Side-chain recognition between a nanobody and a bacterial helix-turn-helix protein

The starting design is a nanobody that sits against a largely helical surface of its target, a bacterial DNA-binding helix-turn-helix protein. All structures and outcomes described here are computed, and none comes from an experiment. Residues are numbered sequentially along each chain, without an antibody numbering scheme.

Target sequence: METLQISLAAARVNAGMTQEEVAKRMHVSKTTIVNWEKGKIVPGIPEMEMLSRIYRIPQNNIFLPCYSTKSRIK

Starting nanobody: QVQLVESGGGLVQAGGSLRLSCAASRSDITFDFMGWYRQAPGKQRELVADISRDGDTNYADSVKGRFTIARDNAKNTAYLQMNSLKPEDTAVYYCNALYYSGSFKSLWGQGTQVTVSS

Predicted structure:
Amino acid sequence: METLQISLAAARVNAGMTQEEVAKRMHVSKTTIVNWEKGKIVPGIPEMEMLSRIYRIPQNNIFLPCYSTKSRIK
Amino acid sequence: QVQLVESGGGLVQAGGSLRLSCAASRSDITFDFMGWYRQAPGKQRELVADISRDGDTNYADSVKGRFTIARDNAKNTAYLQMNSLKPEDTAVYYCNALYYSGSFKSLWGQGTQVTVSS
Repeated sequence: METLQISLAAARVNAGMTQEEVAKRMHVSKTTIVNWEKGKIVPGIPEMEMLSRIYRIPQNNIFLPCYSTKSRIK
Repeated sequence: QVQLVESGGGLVQAGGSLRLSCAASRSDITFDFMGWYRQAPGKQRELVADISRDGDTNYADSVKGRFTIARDNAKNTAYLQMNSLKPEDTAVYYCNALYYSGSFKSLWGQGTQVTVSS
């Protein structure tokens, strides 16, 4: 079954949050949030679970550059 | 390690009420979220309600206006007040909590059966 996906940046903006606010909740630097959203670094599974809860969107609806190629094909 | 202890499930007539509790085994952990999911036979597990450390709540549409989630941070306990119960609410209810300790950790309770008879 195909699942509609949005980017991490889109999910954050839809949730009404700044990168700095998310960084505080995620216990990381703002730079880490920027790098996650650019696809330079991939969030780990526990971090994705927390982001999903903060953004109020299922993990399956979030597009990740490294995982998304595999997830979208599968 | 930390465990979640659930209580409050059981059998109730339609229109009745139940209150679920979920207490953490340690009081020194601050959970970023506490909440409940439920799973009925043949269905996927679904979010019922959760509450953030700051008190922000989120509810499934099917329970809005009937269920109320609250938390007592001093006791590290969450409560789900379930009113106006319907047979469709019959499911196993699982407590879930997320916290940070070097990494994010997700905990699940053992599940408690809620059965609503017509």

In CDR1, D32 and F33 lie against target M50, and F33 also reaches target R53 and I54. Framework Y37 and CDR3 N96 hydrogen-bond to that same arginine, while T57 and N58 of CDR2 meet target R56. Further along CDR3, L98 rests on target E49, M50 and R53, Y100 touches target H27, F104 covers the patch around target M26, and S106 hydrogen-bonds to target E49. Each variant is made from, and compared with, the best design so far, called the parent sequence.

L98R+Y100Q is expected to reduce affinity. The variant has no reliable docked position, so its contacts are unknown. An arginine close to target R53 may be repelled, and glutamine offers target H27 no aromatic ring, but the two effects cannot be separated.

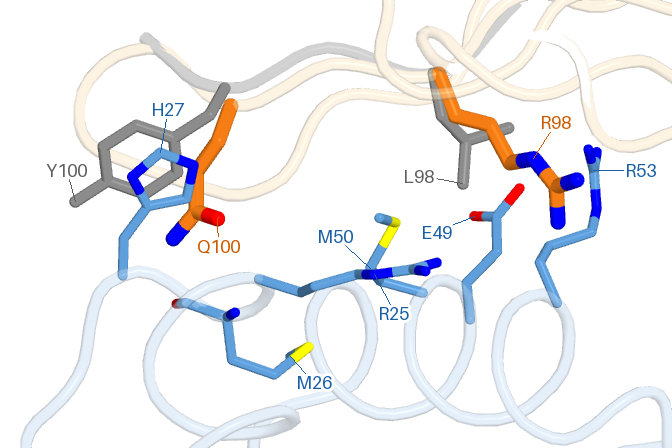
L98R+Y100Q, laid onto the parent's pose near target H27, E49, M50 and R53, with old side chains gray, new ones orange and target residues blue. Each close-up shows one of several predicted models, with close polar atoms joined by dashes; the discussion ignores those that don't recur across predictions.

With T57L+N58H, predicted affinity rises. Leucine 57 gives up the threonine's backbone hydrogen bond to target R56 and makes no lasting contact, while histidine 58 lies against R56 as the asparagine did. Binder D50 gains a salt bridge to this arginine, which may explain the improvement, although neither change can be credited alone. Both enter the parent sequence.

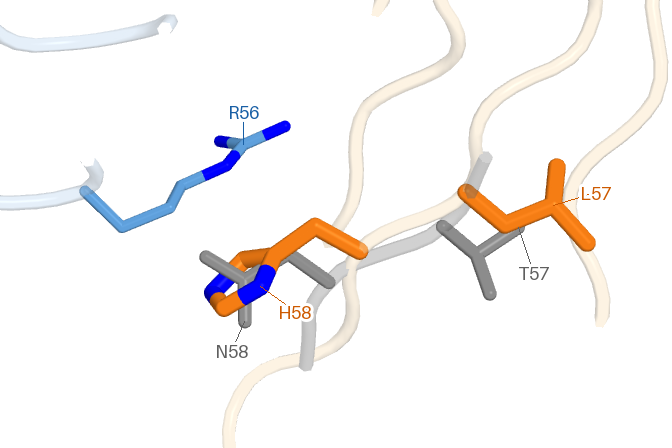
T57L+N58H beside target R56.

L98R+Y100F scores below the new parent, and the model cannot place it with confidence. Keeping a ring at position 100 is thus not enough to rescue an arginine at 98. Suspicion falls on the charge replacing leucine, though the missing tyrosine hydroxyl could also matter.

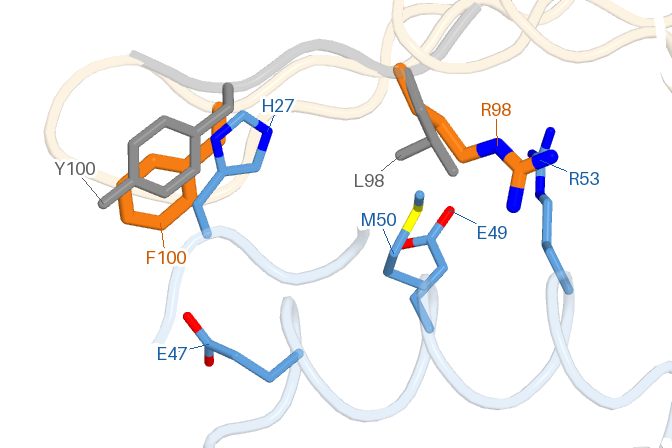
L98R+Y100F, laid onto the parent's pose near target H27, E49, M50 and R53.

F104W is predicted to bind much more tightly. Tryptophan keeps the phenylalanine's contacts with target M26, H27, P46, E47 and M50 and adds a hydrogen bond to the backbone of M26. An indole suits such a site, presumably because it joins a broad nonpolar face to an NH donor. Elsewhere, binder L47 and D50 settle against target R53 and binder S106 against target P46, while binder D56 loses a salt bridge to target R25. W104 is carried forward.

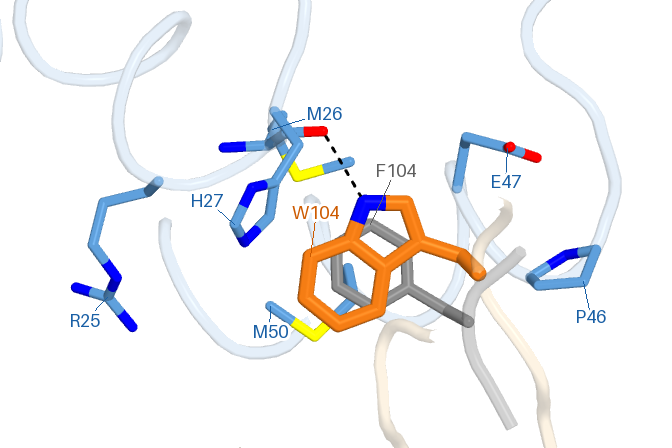
F104W among target M26, H27, P46, E47 and M50.

Predicted affinity falls sharply with F33L+S106Y. In the parent, F33 covers target M50 and R53, and S106 touches target P46 and hydrogen-bonds to E49. No dependable binding mode emerges for the variant, so the lost ring at 33, the added bulk at 106, or both could be responsible.

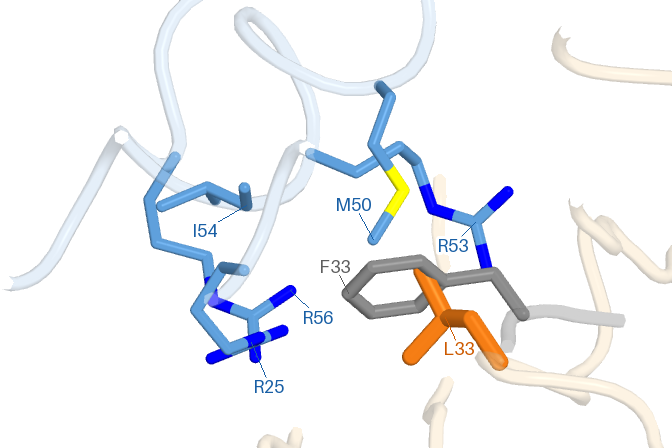
The F33L change near target M50, R53 and I54.

L98K+Y100Q scores far below the parent and likewise leaves the complex uncertain. Lysine, like arginine, brings a positive charge to a position where leucine lies on target M50 and R53. Target E49 is nearby and might seem a natural partner, but nothing here shows it compensating. The simultaneous loss of the tyrosine again prevents a firm attribution.

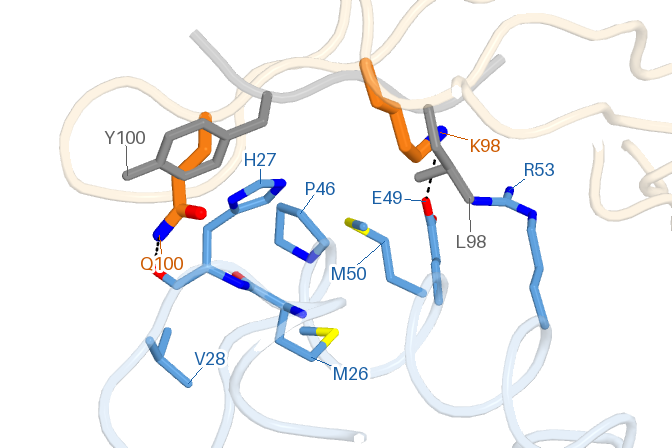
L98K+Y100Q near target H27, E49, M50 and R53.

D50G is expected to reduce affinity greatly. The binder's aspartate forms salt bridges with both target R53 and R56, and with glycine in its place no convincing pose is found. This single change suggests that a carboxylate shared between the two arginines is an anchor of the interface.

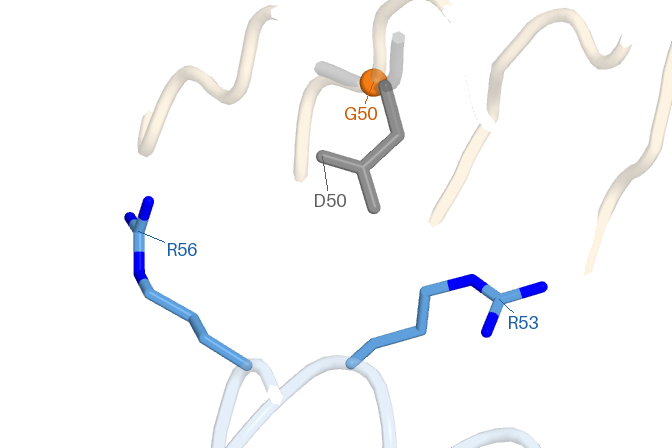
D50G beside target R53 and R56.

G35D is predicted to bind much more weakly. Glycine only grazes target R53, whereas the aspartate presses against it and forms a salt bridge. Binder Y37 also gains contact with R53, but binder L47 loses its contact, and D50 loses both its packing and its salt bridge there. The new acid appears to compete for an arginine that already has a well-placed partner.

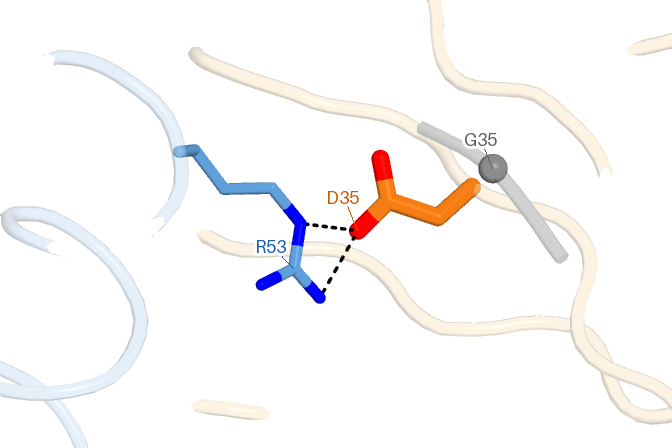
G35D beside target R53.

Under Y100E, predicted affinity drops steeply. The tyrosine's one contact is with target H27, yet the glutamate variant cannot be docked reliably. A ring lying against the histidine may matter more than so small a footprint implies, or the added negative charge may be unwelcome.

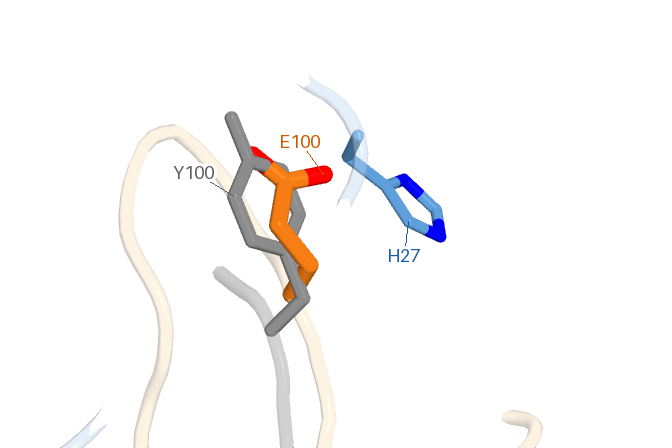
Y100E beside target H27.

H58E scores below the parent. Glutamate still lies against target R56 but forms no salt bridge with it, and the bridge from binder D50 to R56 disappears. As at position 35, a second acid seems to disturb an existing ion pair.

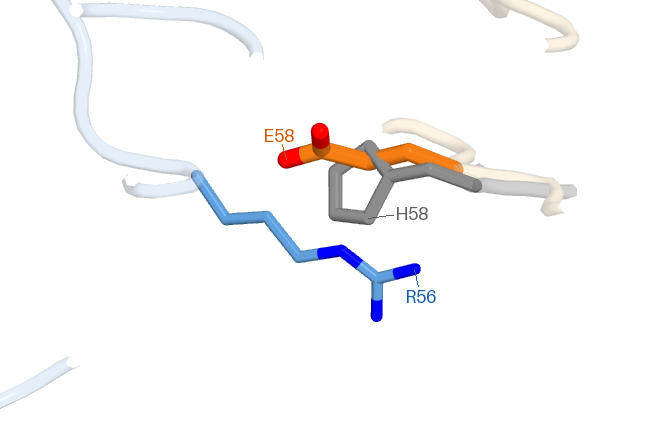
H58E beside target R56.

F33S+D50E is expected to reduce affinity substantially. Serine exchanges the ring's packing on target M50 and R53 for a hydrogen bond to R53. Glutamate still touches R53 but makes neither of the aspartate's salt bridges, perhaps because its extra methylene misplaces the charge. New contacts from binder Y37 to R53 and from the backbone of binder L57 to target R56 do not make up the deficit.

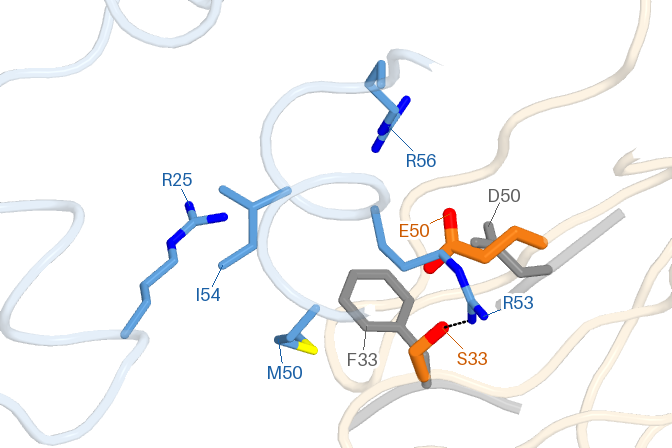
F33S+D50E near target M50, R53 and R56.

F33S alone is predicted to bind more weakly, by a smaller margin than the pair, which suggests that D50E adds a cost of its own. Serine touches target M50 and hydrogen-bonds to R53, but that arginine loses its contact with binder L47 and its salt bridge with binder D50. The phenyl ring may help hold R53 where its other partners can reach it.

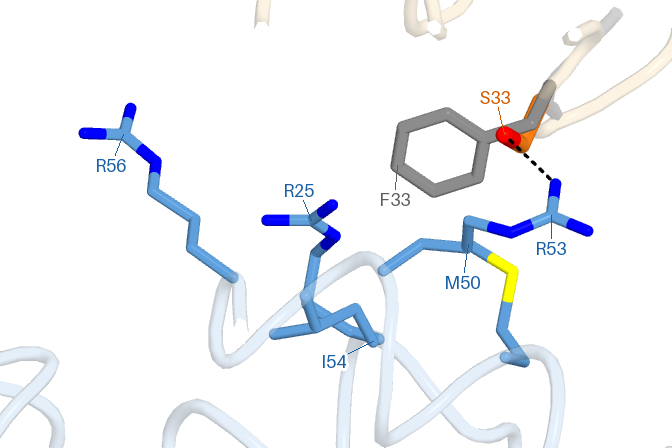
F33S near target M50 and R53.

S106M is expected to enhance affinity. Serine's hydrogen bond to target E49 gives way to a longer, flexible side chain that lies along target I45, P46 and E49. Binder Y37 now packs against E49 and hydrogen-bonds to it, while binder W104 loses touch with P46. The gain plausibly comes from covering more nonpolar surface while the glutamate keeps a polar partner. M106 joins the parent sequence.

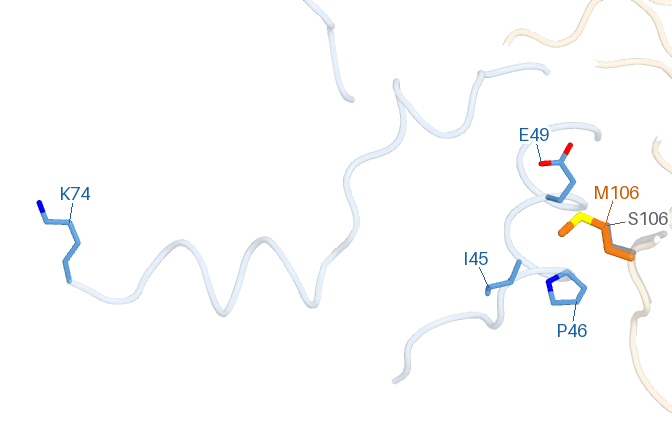
S106M beside target I45, P46 and E49.

F33L, now on its own, scores far below the parent. Leucine reaches the same target residues, M50 and R53, but binder D32 loses contact with M50 and binder L98 with R53. Hydrophobicity alone seems insufficient, and the flat ring may organize the packing around it.

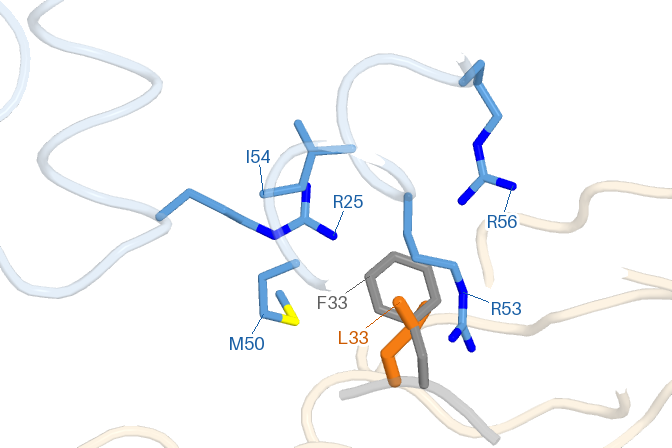
F33L near target M50 and R53.

Predicted affinity also falls a long way with F33Q. Glutamine maintains contact with target M50 and R53, yet binder D32 parts from M50, and target R56 loses both its salt bridge to binder D50 and a hydrogen bond to binder H58. Small, aliphatic and amide replacements for F33 all unsettle neighboring contacts, although the contacts do not explain why serine costs the least against its own parent.

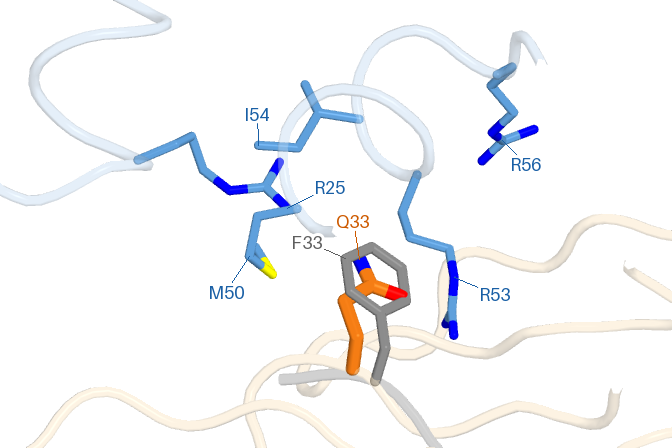
F33Q near target M50, R53 and R56.

Y100H+W104R is predicted to bind far more weakly, and its placement on the target is unresolved. The pair alters the ring against target H27 and removes the indole that covers target M26, H27, E47 and M50. Arginine is probably a poor match for the two methionines, even with E47 nearby, but its share of the loss is unknown.

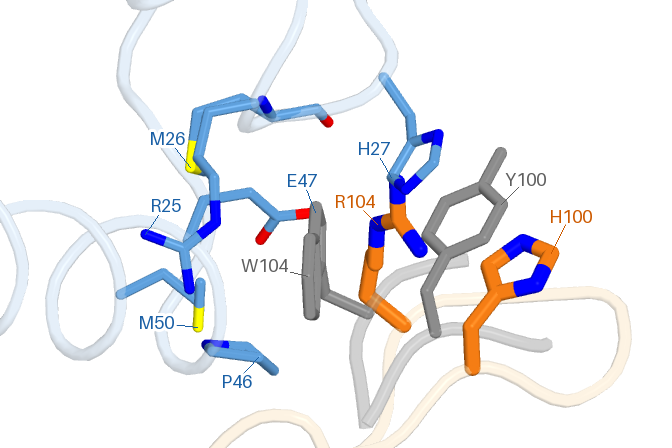
Y100H+W104R, laid onto the parent's pose near target M26, H27, E47 and M50.

L98F is expected to cause a large loss of affinity. Phenylalanine keeps target E49 and M50 but touches P46 in place of R53. Binder Y37 leaves E49 to hydrogen-bond with R53, binder Q44 loses a hydrogen bond to target N60, and binder F33 gains contact with target I54. These shifts suggest that the ring is too bulky for a space that leucine fits.

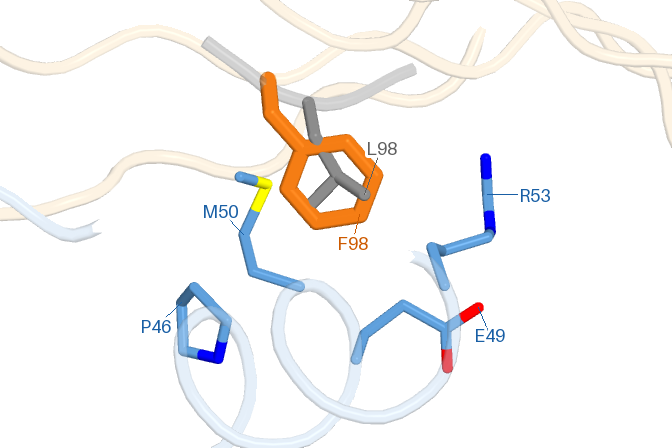
L98F among target P46, E49, M50 and R53.

W104I scores below the parent. Isoleucine retains target M26, E47 and M50 and picks up P46, but it misses H27 and has no side-chain donor for the M26 backbone. Binder H58 also loses its hydrogen bond to target R56, while binder F33 gains contact with target I54. As with phenylalanine, nonpolar packing seems to supply only part of what tryptophan offers.

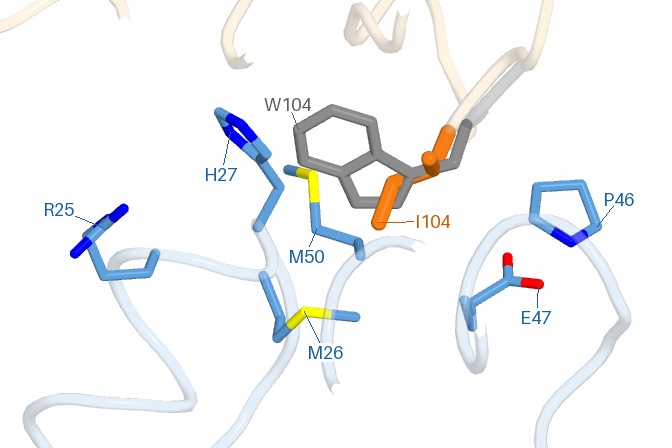
W104I near target M26, H27, P46, E47 and M50.

The best design overall carries T57L+N58H+F104W+S106M. It is predicted to bind much more tightly than the starting nanobody, and its interface is modelled with confidence.

Final nanobody: QVQLVESGGGLVQAGGSLRLSCAASRSDITFDFMGWYRQAPGKQRELVADISRDGDLHYADSVKGRFTIARDNAKNTAYLQMNSLKPEDTAVYYCNALYYSGSWKMLWGQGTQVTVSS

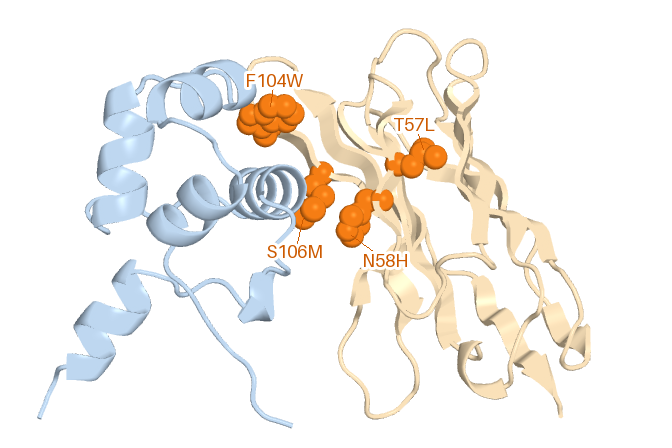
The final complex, with the target pale blue, the binder pale orange and the side chains that differ from the start as orange spheres.

Around target M50, R53 and R56, the predictions favor a closely fitted set of binder residues: phenylalanine at 33, a compact nonpolar leucine at 98, and an aspartate at 50 that bridges both arginines. Binder H58, which arrives together with L57, supports the contact with R56, and binder N96 hydrogen-bonds to R53. On the neighboring patch they favor tryptophan at 104 for its packing and its hydrogen bond to the target M26 backbone, tyrosine at 100 against target H27, and methionine at 106 along target I45 and P46, with binder Y37 serving target E49.

The predictions disfavor extra acids at binder positions 35, 58 and 100, removal of the ring at 33, more bulk at 98 and loss of the aspartate at 50. Positive charges at 98 or 104 and a longer acid at 50 also look unpromising, though they appear only in paired changes. On this target, a new polar contact is expected to help mainly when it leaves the existing packing and ion pairs in place.